The target is Bm9891, a protein from Onchocercidae, a family of parasitic filarial worms; the sequence used may be one domain of it.
Target sequence: MLYVRKRDEQIYTPLHIIPPSLTGFIQAVVEKFGVESDKISGLFKQCTKGVTVKLDDDMLKHYCNEDTFIIDIEQAQDDPSCCTVTLIELPPTHFSQAT
The starting binder was a nanobody (VHH) of 118 residues, numbered here sequentially along the chain.
Starting binder sequence: QVQLVETGGGLVQPGGSLKLSCAASGSTSSLDVMGWYRQAPGKQRELVATMLGGIILRSEDSVKGRFTISRDNAKNTVYLQMNSLKPEDTAVYYCNAKDLGTPHGHYWGQGTQVTVSS

Predicted starting complex, target first:
Amino acid sequence: MLYVRKRDEQIYTPLHIIPPSLTGFIQAVVEKFGVESDKISGLFKQCTKGVTVKLDDDMLKHYCNEDTFIIDIEQAQDDPSCCTVTLIELPPTHFSQAT
Amino acid sequence: QVQLVETGGGLVQPGGSLKLSCAASGSTSSLDVMGWYRQAPGKQRELVATMLGGIILRSEDSVKGRFTISRDNAKNTVYLQMNSLKPEDTAVYYCNAKDLGTPHGHYWGQGTQVTVSS
């Protein structure tokens, strides 16, 4: 289980990813946010330094330990009938302790 | 670049069977989603079935029990076994693949014609 919020929301919502995999993630996003599975054309994670990487099964196994993200569901630029889903990593509240 | 090549289309009588194949080639290291769409004359392209890895992600109700999607991930190849074919299955069948790790990783084949006619 991980926690997500949209950028303009303050309260996080649990996302139950069962199994902890890309398939489970897609199903959870479909159910929570009402997108269609065949309309998802990209799955990404954005790190705190702005690097964007592909989501994979191993990341999802790791993140399903109550980690928190902003979830960004955006229309794909190449195909407006599709969307991309990005988990955006937030700086920790104690970021100043990482010198 | 990824290129998708469909094979196995053709003319078949009602109640007949065909097996479509779609092989992906090119520089991609991984295609996450592969599947089949179809477009009948004068209609919009519609989903038939898709797989993520080895798992069926979606299959349309109108083809359930008659069409079976399968995949060989090692060969980057997806198949569609079509049984009990009906005239309404007549369409161009398009292979589709997505690399979910790139913003432009959405690919279409040129299509293969399936015609069900007596």

Everything below, structures and binding effects alike, was computed; nothing was measured. The modelled site on the target mixed oily and charged surface. Leu22, Thr23 and Ile26 lay on one helix, with Ser37 and Asp38 on another. Ile40 and Ser41 led into a strand carrying Gly42, Leu43 and Phe44, with Lys54 on a neighbouring strand and Asp78 in a loop.

In the starting model, binder Asp32 in CDR1 formed a salt bridge with target Lys54. In CDR2, Leu52 sat against Leu22, Leu57 covered Ile26 and Ser37, and Arg58 paired with Asp38. Framework Leu47 also rested on Asp38. In CDR3, the side chain of Lys98 hydrogen-bonded to the backbone of Asp38, Leu100 lay over Ser41, Gly42 and Leu43 and shared a backbone-to-backbone hydrogen bond with Leu43, and His104 met Asp78. Each variant below was compared with the current lead, which a variant replaced only if it was predicted to bind better.

The first variant carried L52Y, in CDR2. The mutation was predicted to be very harmful, and the starting design remained the current lead. Leu52 had been in contact with target Leu22, oily side chain against oily side chain. With Tyr52 the model no longer placed the binder reliably, so there were no new contacts to read. The larger, partly polar tyrosine probably suited this spot poorly.

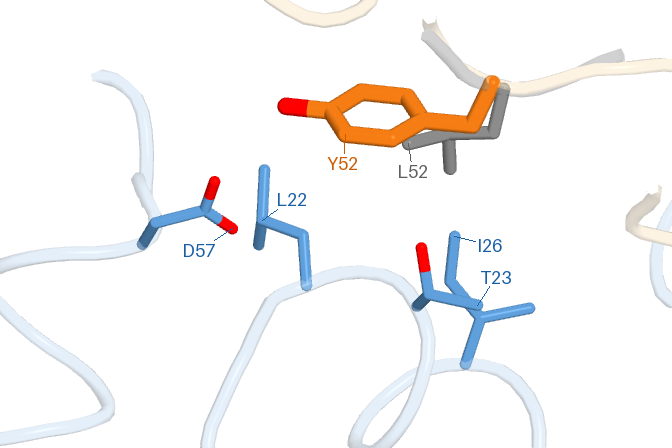
L52Y in close-up, with the old side chain in gray, the new one in orange and target residues Leu22, Thr23, Ile26 and Asp57 in blue. Dashes in these pictures mark polar contacts in a single prediction; the text goes by what most predictions agree on, which may be fewer bonds.

L100M changed the CDR3 residue lying over the start of the target strand. Computed binding went down, and the lead was unchanged. Leu100 had covered Ser41, Gly42 and Leu43; Met100 touched Ile40, Ser41 and Gly42 instead, while the backbone hydrogen bond with Leu43 survived. The lost side-chain contact with Leu43 may account for the drop, since the longer, more flexible methionine gave up one oily neighbour for another.

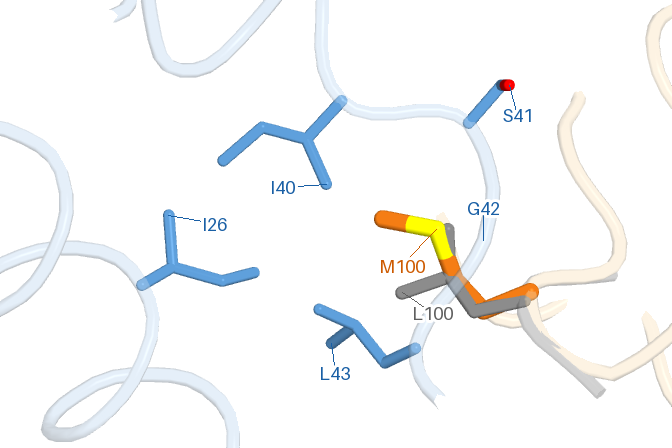
L100M in close-up, beside target residues Ile26, Ile40, Ser41, Gly42 and Leu43.

S30K, in CDR1, was predicted to be harmless, scoring about level with the lead, and was not carried forward. Ser30 had only grazed target Lys54, and Lys30 made no lasting contact with the target at all. Two positive charges repel, which probably kept the new side chain from finding a partner here. Elsewhere in the model, Leu57 lost its contact with Ser37, with no clear cost.

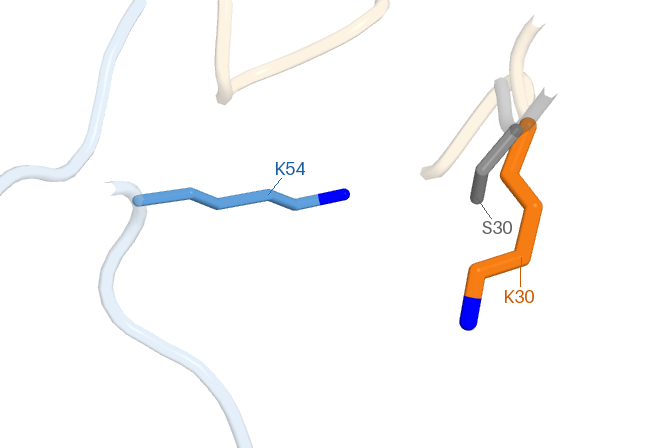
S30K in close-up, beside target residue Lys54.

T50I altered a CDR2 residue near the second target helix. The predicted effect was positive, and this variant became the current lead. Thr50 had no lasting contact with the target, whereas Ile50 settled against Asp38, a residue already engaged by Leu47, Arg58 and Lys98. The likely gain was extra nonpolar surface beside the carbon portion of the aspartate, with its charge still answered by Arg58.

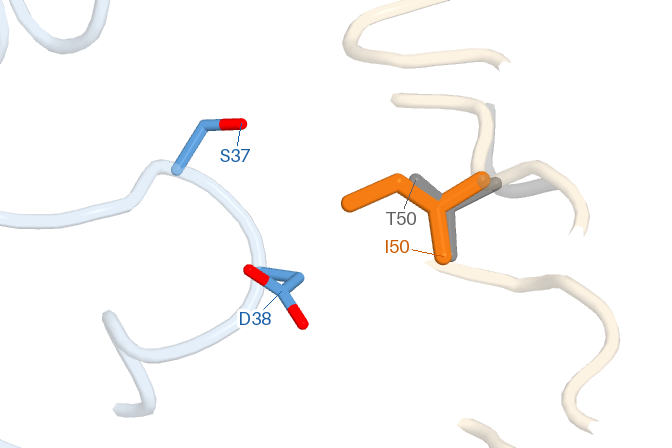
T50I in close-up, beside target residues Ser37 and Asp38.

L100F returned to the middle of CDR3, now with Ile50 in place. It was inferior to the lead by the score and was dropped. Phe100 kept every contact Leu100 had made, to Ser41, Gly42 and Leu43, along with the backbone hydrogen bond, and it reached Ile26 and Ile40 as well. The contacts therefore do not explain the loss; a longer list of neighbours was not a better predicted fit.

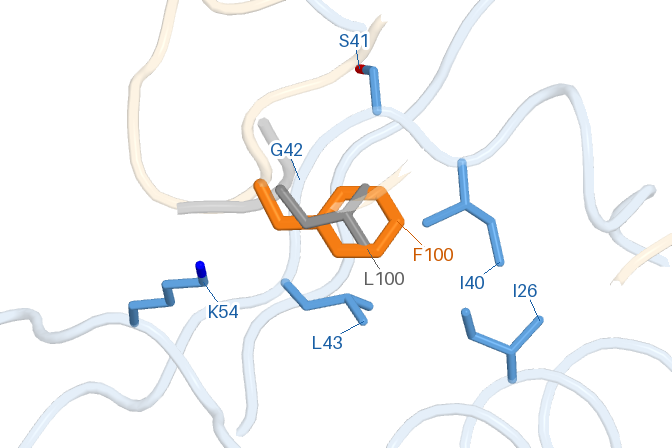
L100F in close-up, beside target residues Ile26, Ile40, Ser41, Gly42, Leu43 and Lys54.

G101P changed the next residue along CDR3. It was predicted to diminish binding severely, so the lead stood. Gly101 had made only light contact with target Phe44 and Lys54, and with Pro101 the modelled placement of the binder became unreliable. Proline is bulkier and much more rigid than glycine, so the loop may have needed glycine's small size or freedom here.

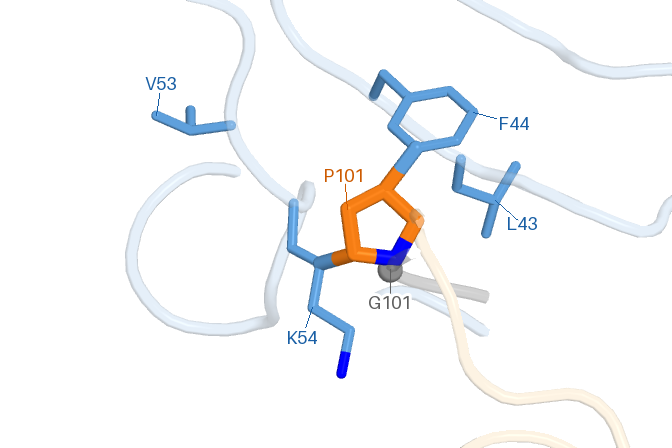
G101P in close-up, beside target residues Leu43, Phe44, Val53 and Lys54.

K98F replaced a charged residue at the start of CDR3 with an aromatic one. Computed binding went down sharply, and Lys98 was kept. Its side chain had hydrogen-bonded to the backbone of Asp38 while lying along Ile40 and Ser41. Phenylalanine can neither make that hydrogen bond nor offer a positive charge near an aspartate, which probably contributed to the loss of a dependable modelled complex.

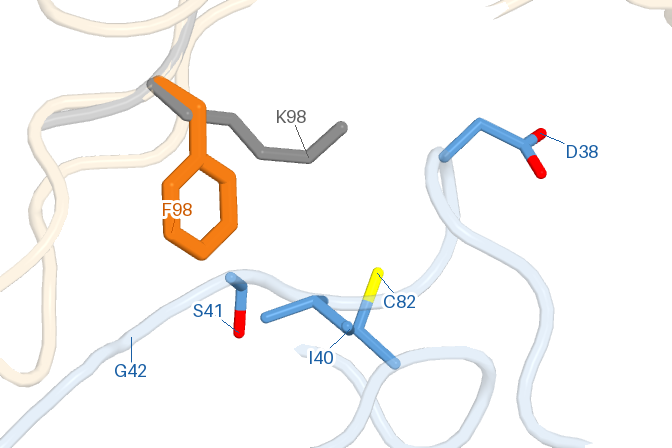
K98F in close-up, with the variant laid onto the earlier design's pose, beside target residues Asp38, Ile40, Ser41, Gly42 and Cys82.

L57Y changed the CDR2 leucine facing the first target helix. The variant was far inferior by the score and was set aside. In the current lead Leu57 nestled against Ile26, an oily pairing. Tyr57 left the model without a trustworthy arrangement of the two proteins, so its own contacts cannot be described; its greater size and its polar hydroxyl are plausible reasons for the trouble.

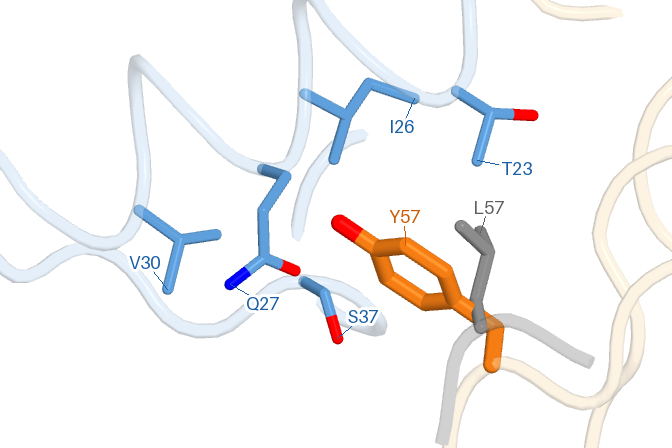
L57Y in close-up, beside target residues Thr23, Ile26, Gln27, Val30 and Ser37.

T102N exchanged one small polar CDR3 residue for another. It was predicted to boost binding, and the variant became the current lead, now carrying Ile50 and Asn102. The contacts offer no explanation: Thr102 had lightly touched target Ser41 and Phe44, and Asn102 touched the same two just as lightly. The benefit is best taken as a prediction without a visible cause.

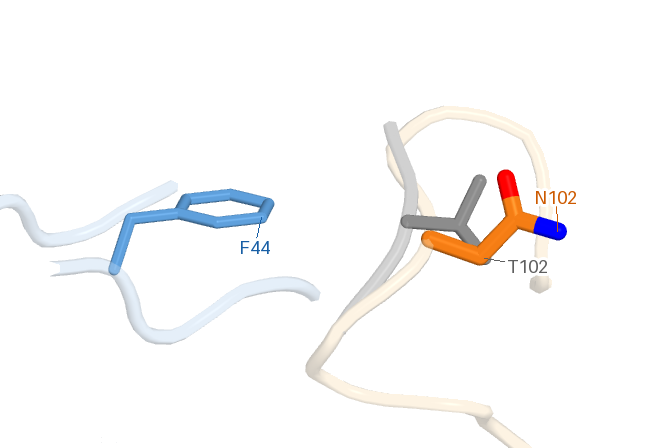
T102N in close-up, beside target residue Phe44.

L52Q put a polar side chain at the CDR2 position facing Leu22. Computed binding went down, so Leu52 stayed. Gln52 gained hydrogen bonds to Thr23, to both its side chain and its backbone, but gave up the contact with Leu22. Losing an oily pairing probably cost more than the new polar contacts returned. The drop was nevertheless smaller than the one predicted for tyrosine at this position on the starting design.

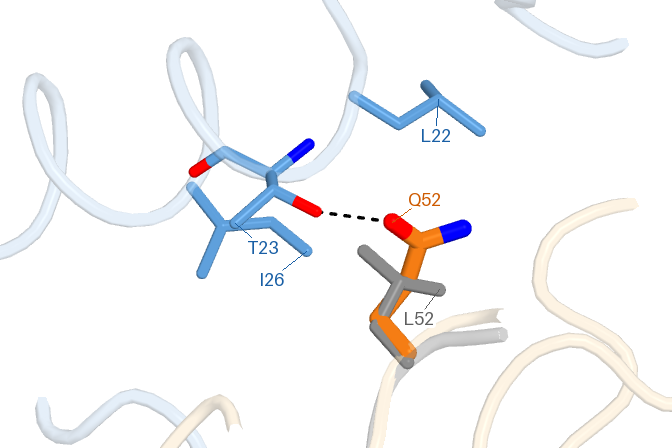
L52Q in close-up, beside target residues Leu22, Thr23 and Ile26.

I50D placed an acid where the lead carried Ile50. The mutation was predicted to be very harmful and went no further. Ile50 had rested against target Asp38; Asp50 would bring a second negative charge to the same place, and the model no longer held a convincing complex. Repulsion between like charges, together with the loss of nonpolar surface, is the likely reason.

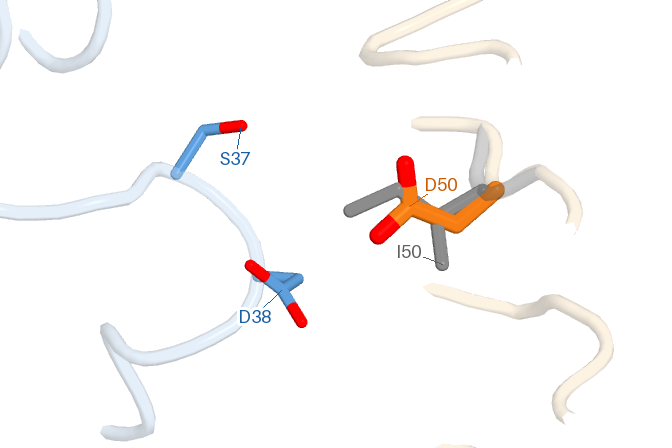
I50D in close-up, with the variant laid onto the earlier design's pose, beside target residues Ser37 and Asp38.

H106R, near the end of CDR3, left predicted binding essentially unchanged, and the lead was kept. His106 had only brushed Asp79 and Cys82. Arg106 did much more, forming a salt bridge with Asp78 and both a hydrogen bond and close contact with Ser41. At the same time, binder His104 lost its contact with Asp78. The new interactions may have been offset by that loss, a reminder that an added salt bridge need not improve the prediction.

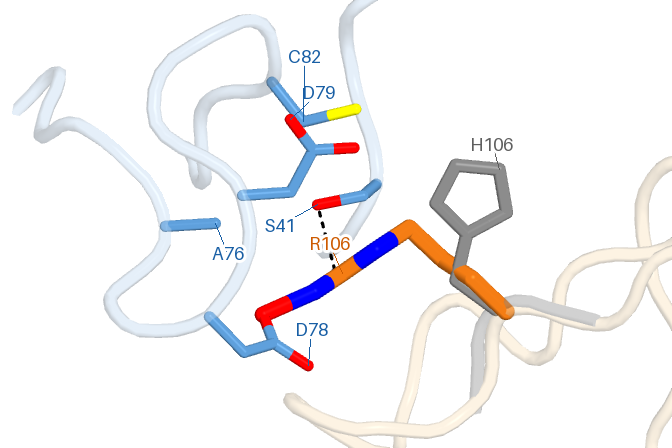
H106R in close-up, beside target residues Ser41, Ala76, Asp78, Asp79 and Cys82.

L100W tested the largest aromatic side chain at the centre of CDR3. It was predicted to diminish binding severely and was not adopted. Trp100 still covered Ser41, Gly42 and Leu43, and its side chain gained hydrogen bonds to the backbone of Ile40 and Ser41. What disappeared was the backbone-to-backbone hydrogen bond with Leu43. The bulky ring may have disturbed that pairing, which the methionine and phenylalanine variants had both retained.

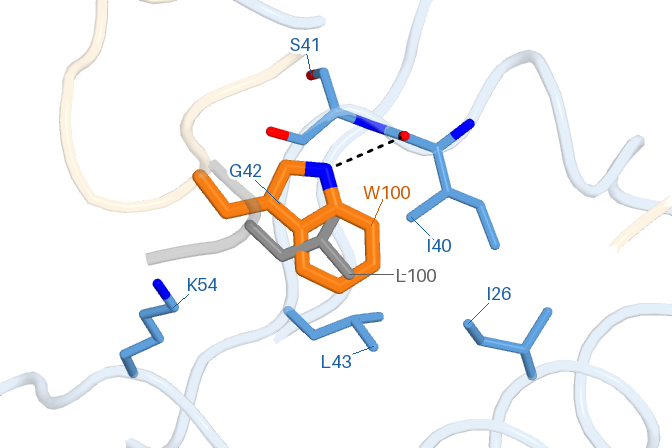
L100W in close-up, beside target residues Ile26, Ile40, Ser41, Gly42, Leu43 and Lys54.

P103Y changed a CDR3 residue close to target Phe44. The variant was superior by the score and became the current lead, carrying Ile50, Asn102 and Tyr103. Pro103 had made only passing contact with Phe44 and Asp78, while Tyr103 lay firmly against Phe44. An aromatic side chain meeting another aromatic one is a reasonable explanation for the predicted gain.

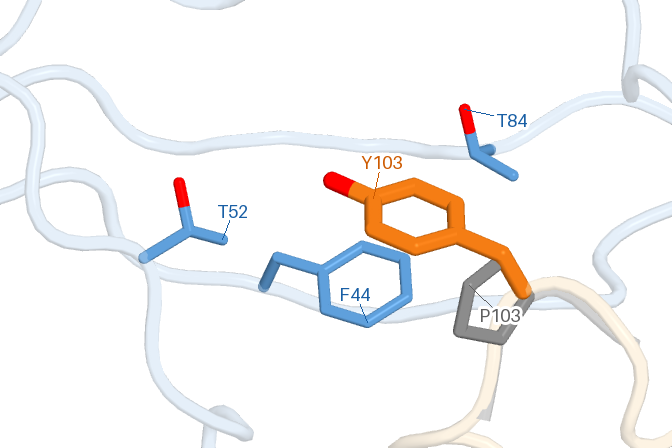
P103Y in close-up, beside target residues Phe44, Thr52 and Thr84.

L100F was then modelled again, this time beside Asn102 and Tyr103. Its predicted effect was negative once more, and Leu100 remained. The contacts matched those seen before: Phe100 held on to Ser41, Gly42, Leu43 and the backbone hydrogen bond, and added Ile26 and Ile40. As before, they do not show why the variant fell behind, but the changed surroundings had not made phenylalanine welcome.

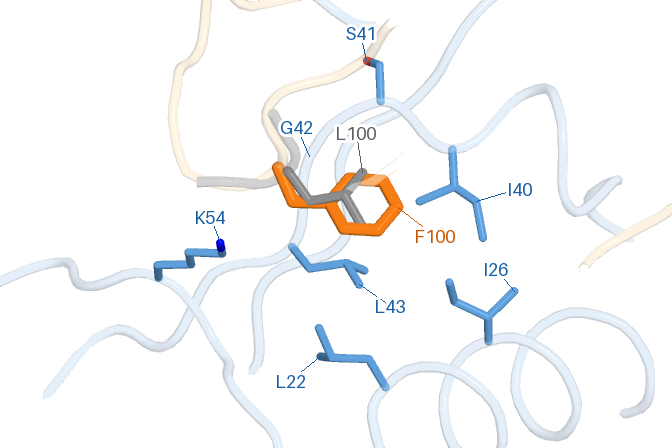
L100F on the later lead in close-up, beside target residues Leu22, Ile26, Ile40, Ser41, Gly42, Leu43 and Lys54.

L57Y was also repeated on this lead. Computed binding again went down sharply, and Leu57 was retained. This time the contacts could be read. Tyr57 kept Ser37 but lost Ile26, the Arg58 salt bridge with Asp38 was gone, and Lys98 no longer touched Ile40. Leu52 gained Ile26 and Ile55 gained Thr23, apparently too little to compensate. Tyrosine's extra size may have pushed neighbouring contacts out of place.

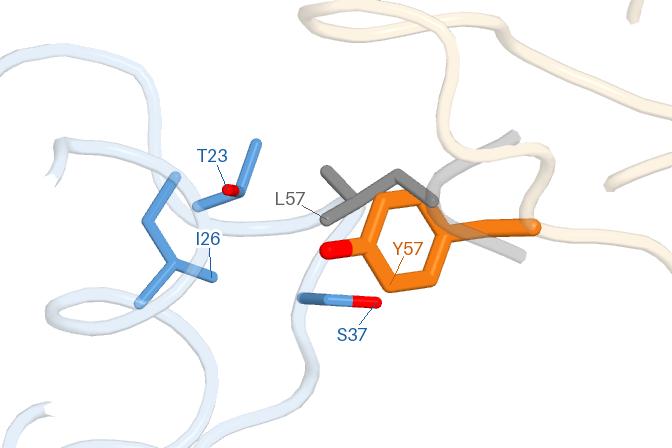
L57Y on the later lead in close-up, beside target residues Thr23, Ile26 and Ser37.

G101E put an acidic side chain at the CDR3 glycine. It was predicted to be very harmful, and the lead was unchanged. Gly101 lay lightly beside Phe44 and Lys54, so a negative charge might have been expected to pair with the lysine. Instead the model lost any reliable placement. Since proline had failed here by the same prediction, lack of room for a side chain is a plausible shared cause.

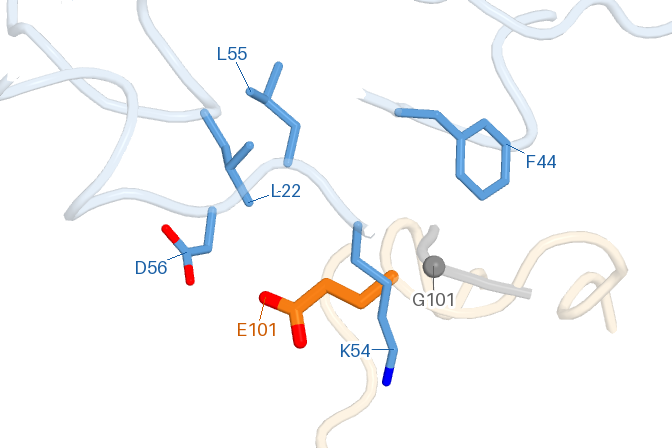
G101E in close-up, beside target residues Leu22, Phe44, Lys54, Leu55 and Asp56.

The overall best design was therefore the variant carrying T50I, T102N and P103Y. It was predicted to bind far better than the starting design, and its modelled interface was confident.
Final binder sequence: QVQLVETGGGLVQPGGSLKLSCAASGSTSSLDVMGWYRQAPGKQRELVAIMLGGIILRSEDSVKGRFTISRDNAKNTVYLQMNSLKPEDTAVYYCNAKDLGNYHGHYWGQGTQVTVSS

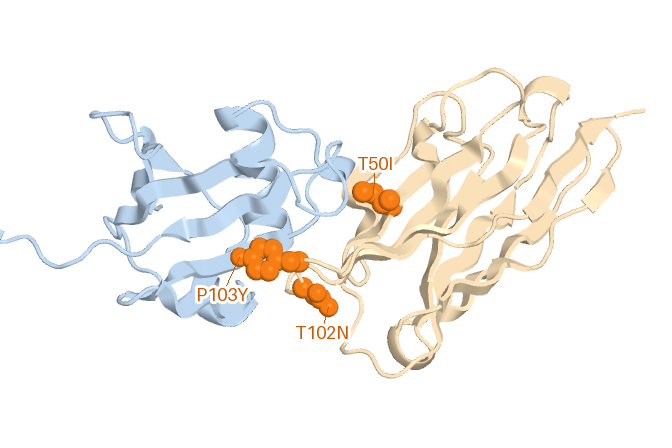
The whole final complex, with the target in pale blue, the binder in pale orange and the side chains that differ from the start as orange spheres.

For this target, the predictions favor a binder that pairs oily side chains with the first helix, answers the charge of Asp38, and follows the strand from Ser41 to Phe44 closely. Leucine at 52 and 57 served the first task, facing Leu22 and Ile26. Tyrosine was strongly disfavored at both positions, and glutamine at 52 was also worse despite its new hydrogen bonds.

Around Asp38, the final model combined Arg58 and Lys98 with nonpolar contacts from Leu47 and Ile50, plus a hydrogen bond from Tyr37. At 50, isoleucine was preferred to threonine, and an acid was strongly disfavored. Lys98 is best kept, at least over phenylalanine. Asp32, never varied, answered Lys54 with a salt bridge.

In CDR3, Leu100 outscored methionine, phenylalanine and tryptophan, so extra size or extra contacts there should not be assumed to help. Gly101 appears to need to stay small, as both proline and glutamate were strongly disfavored. Tyrosine at 103 is favored for its contact with Phe44. Asparagine at 102 is favored too, though the reason remains unclear. Positions 30 and 106 look more tolerant: lysine and arginine there changed little, so new charge at these edges offers no predicted advantage.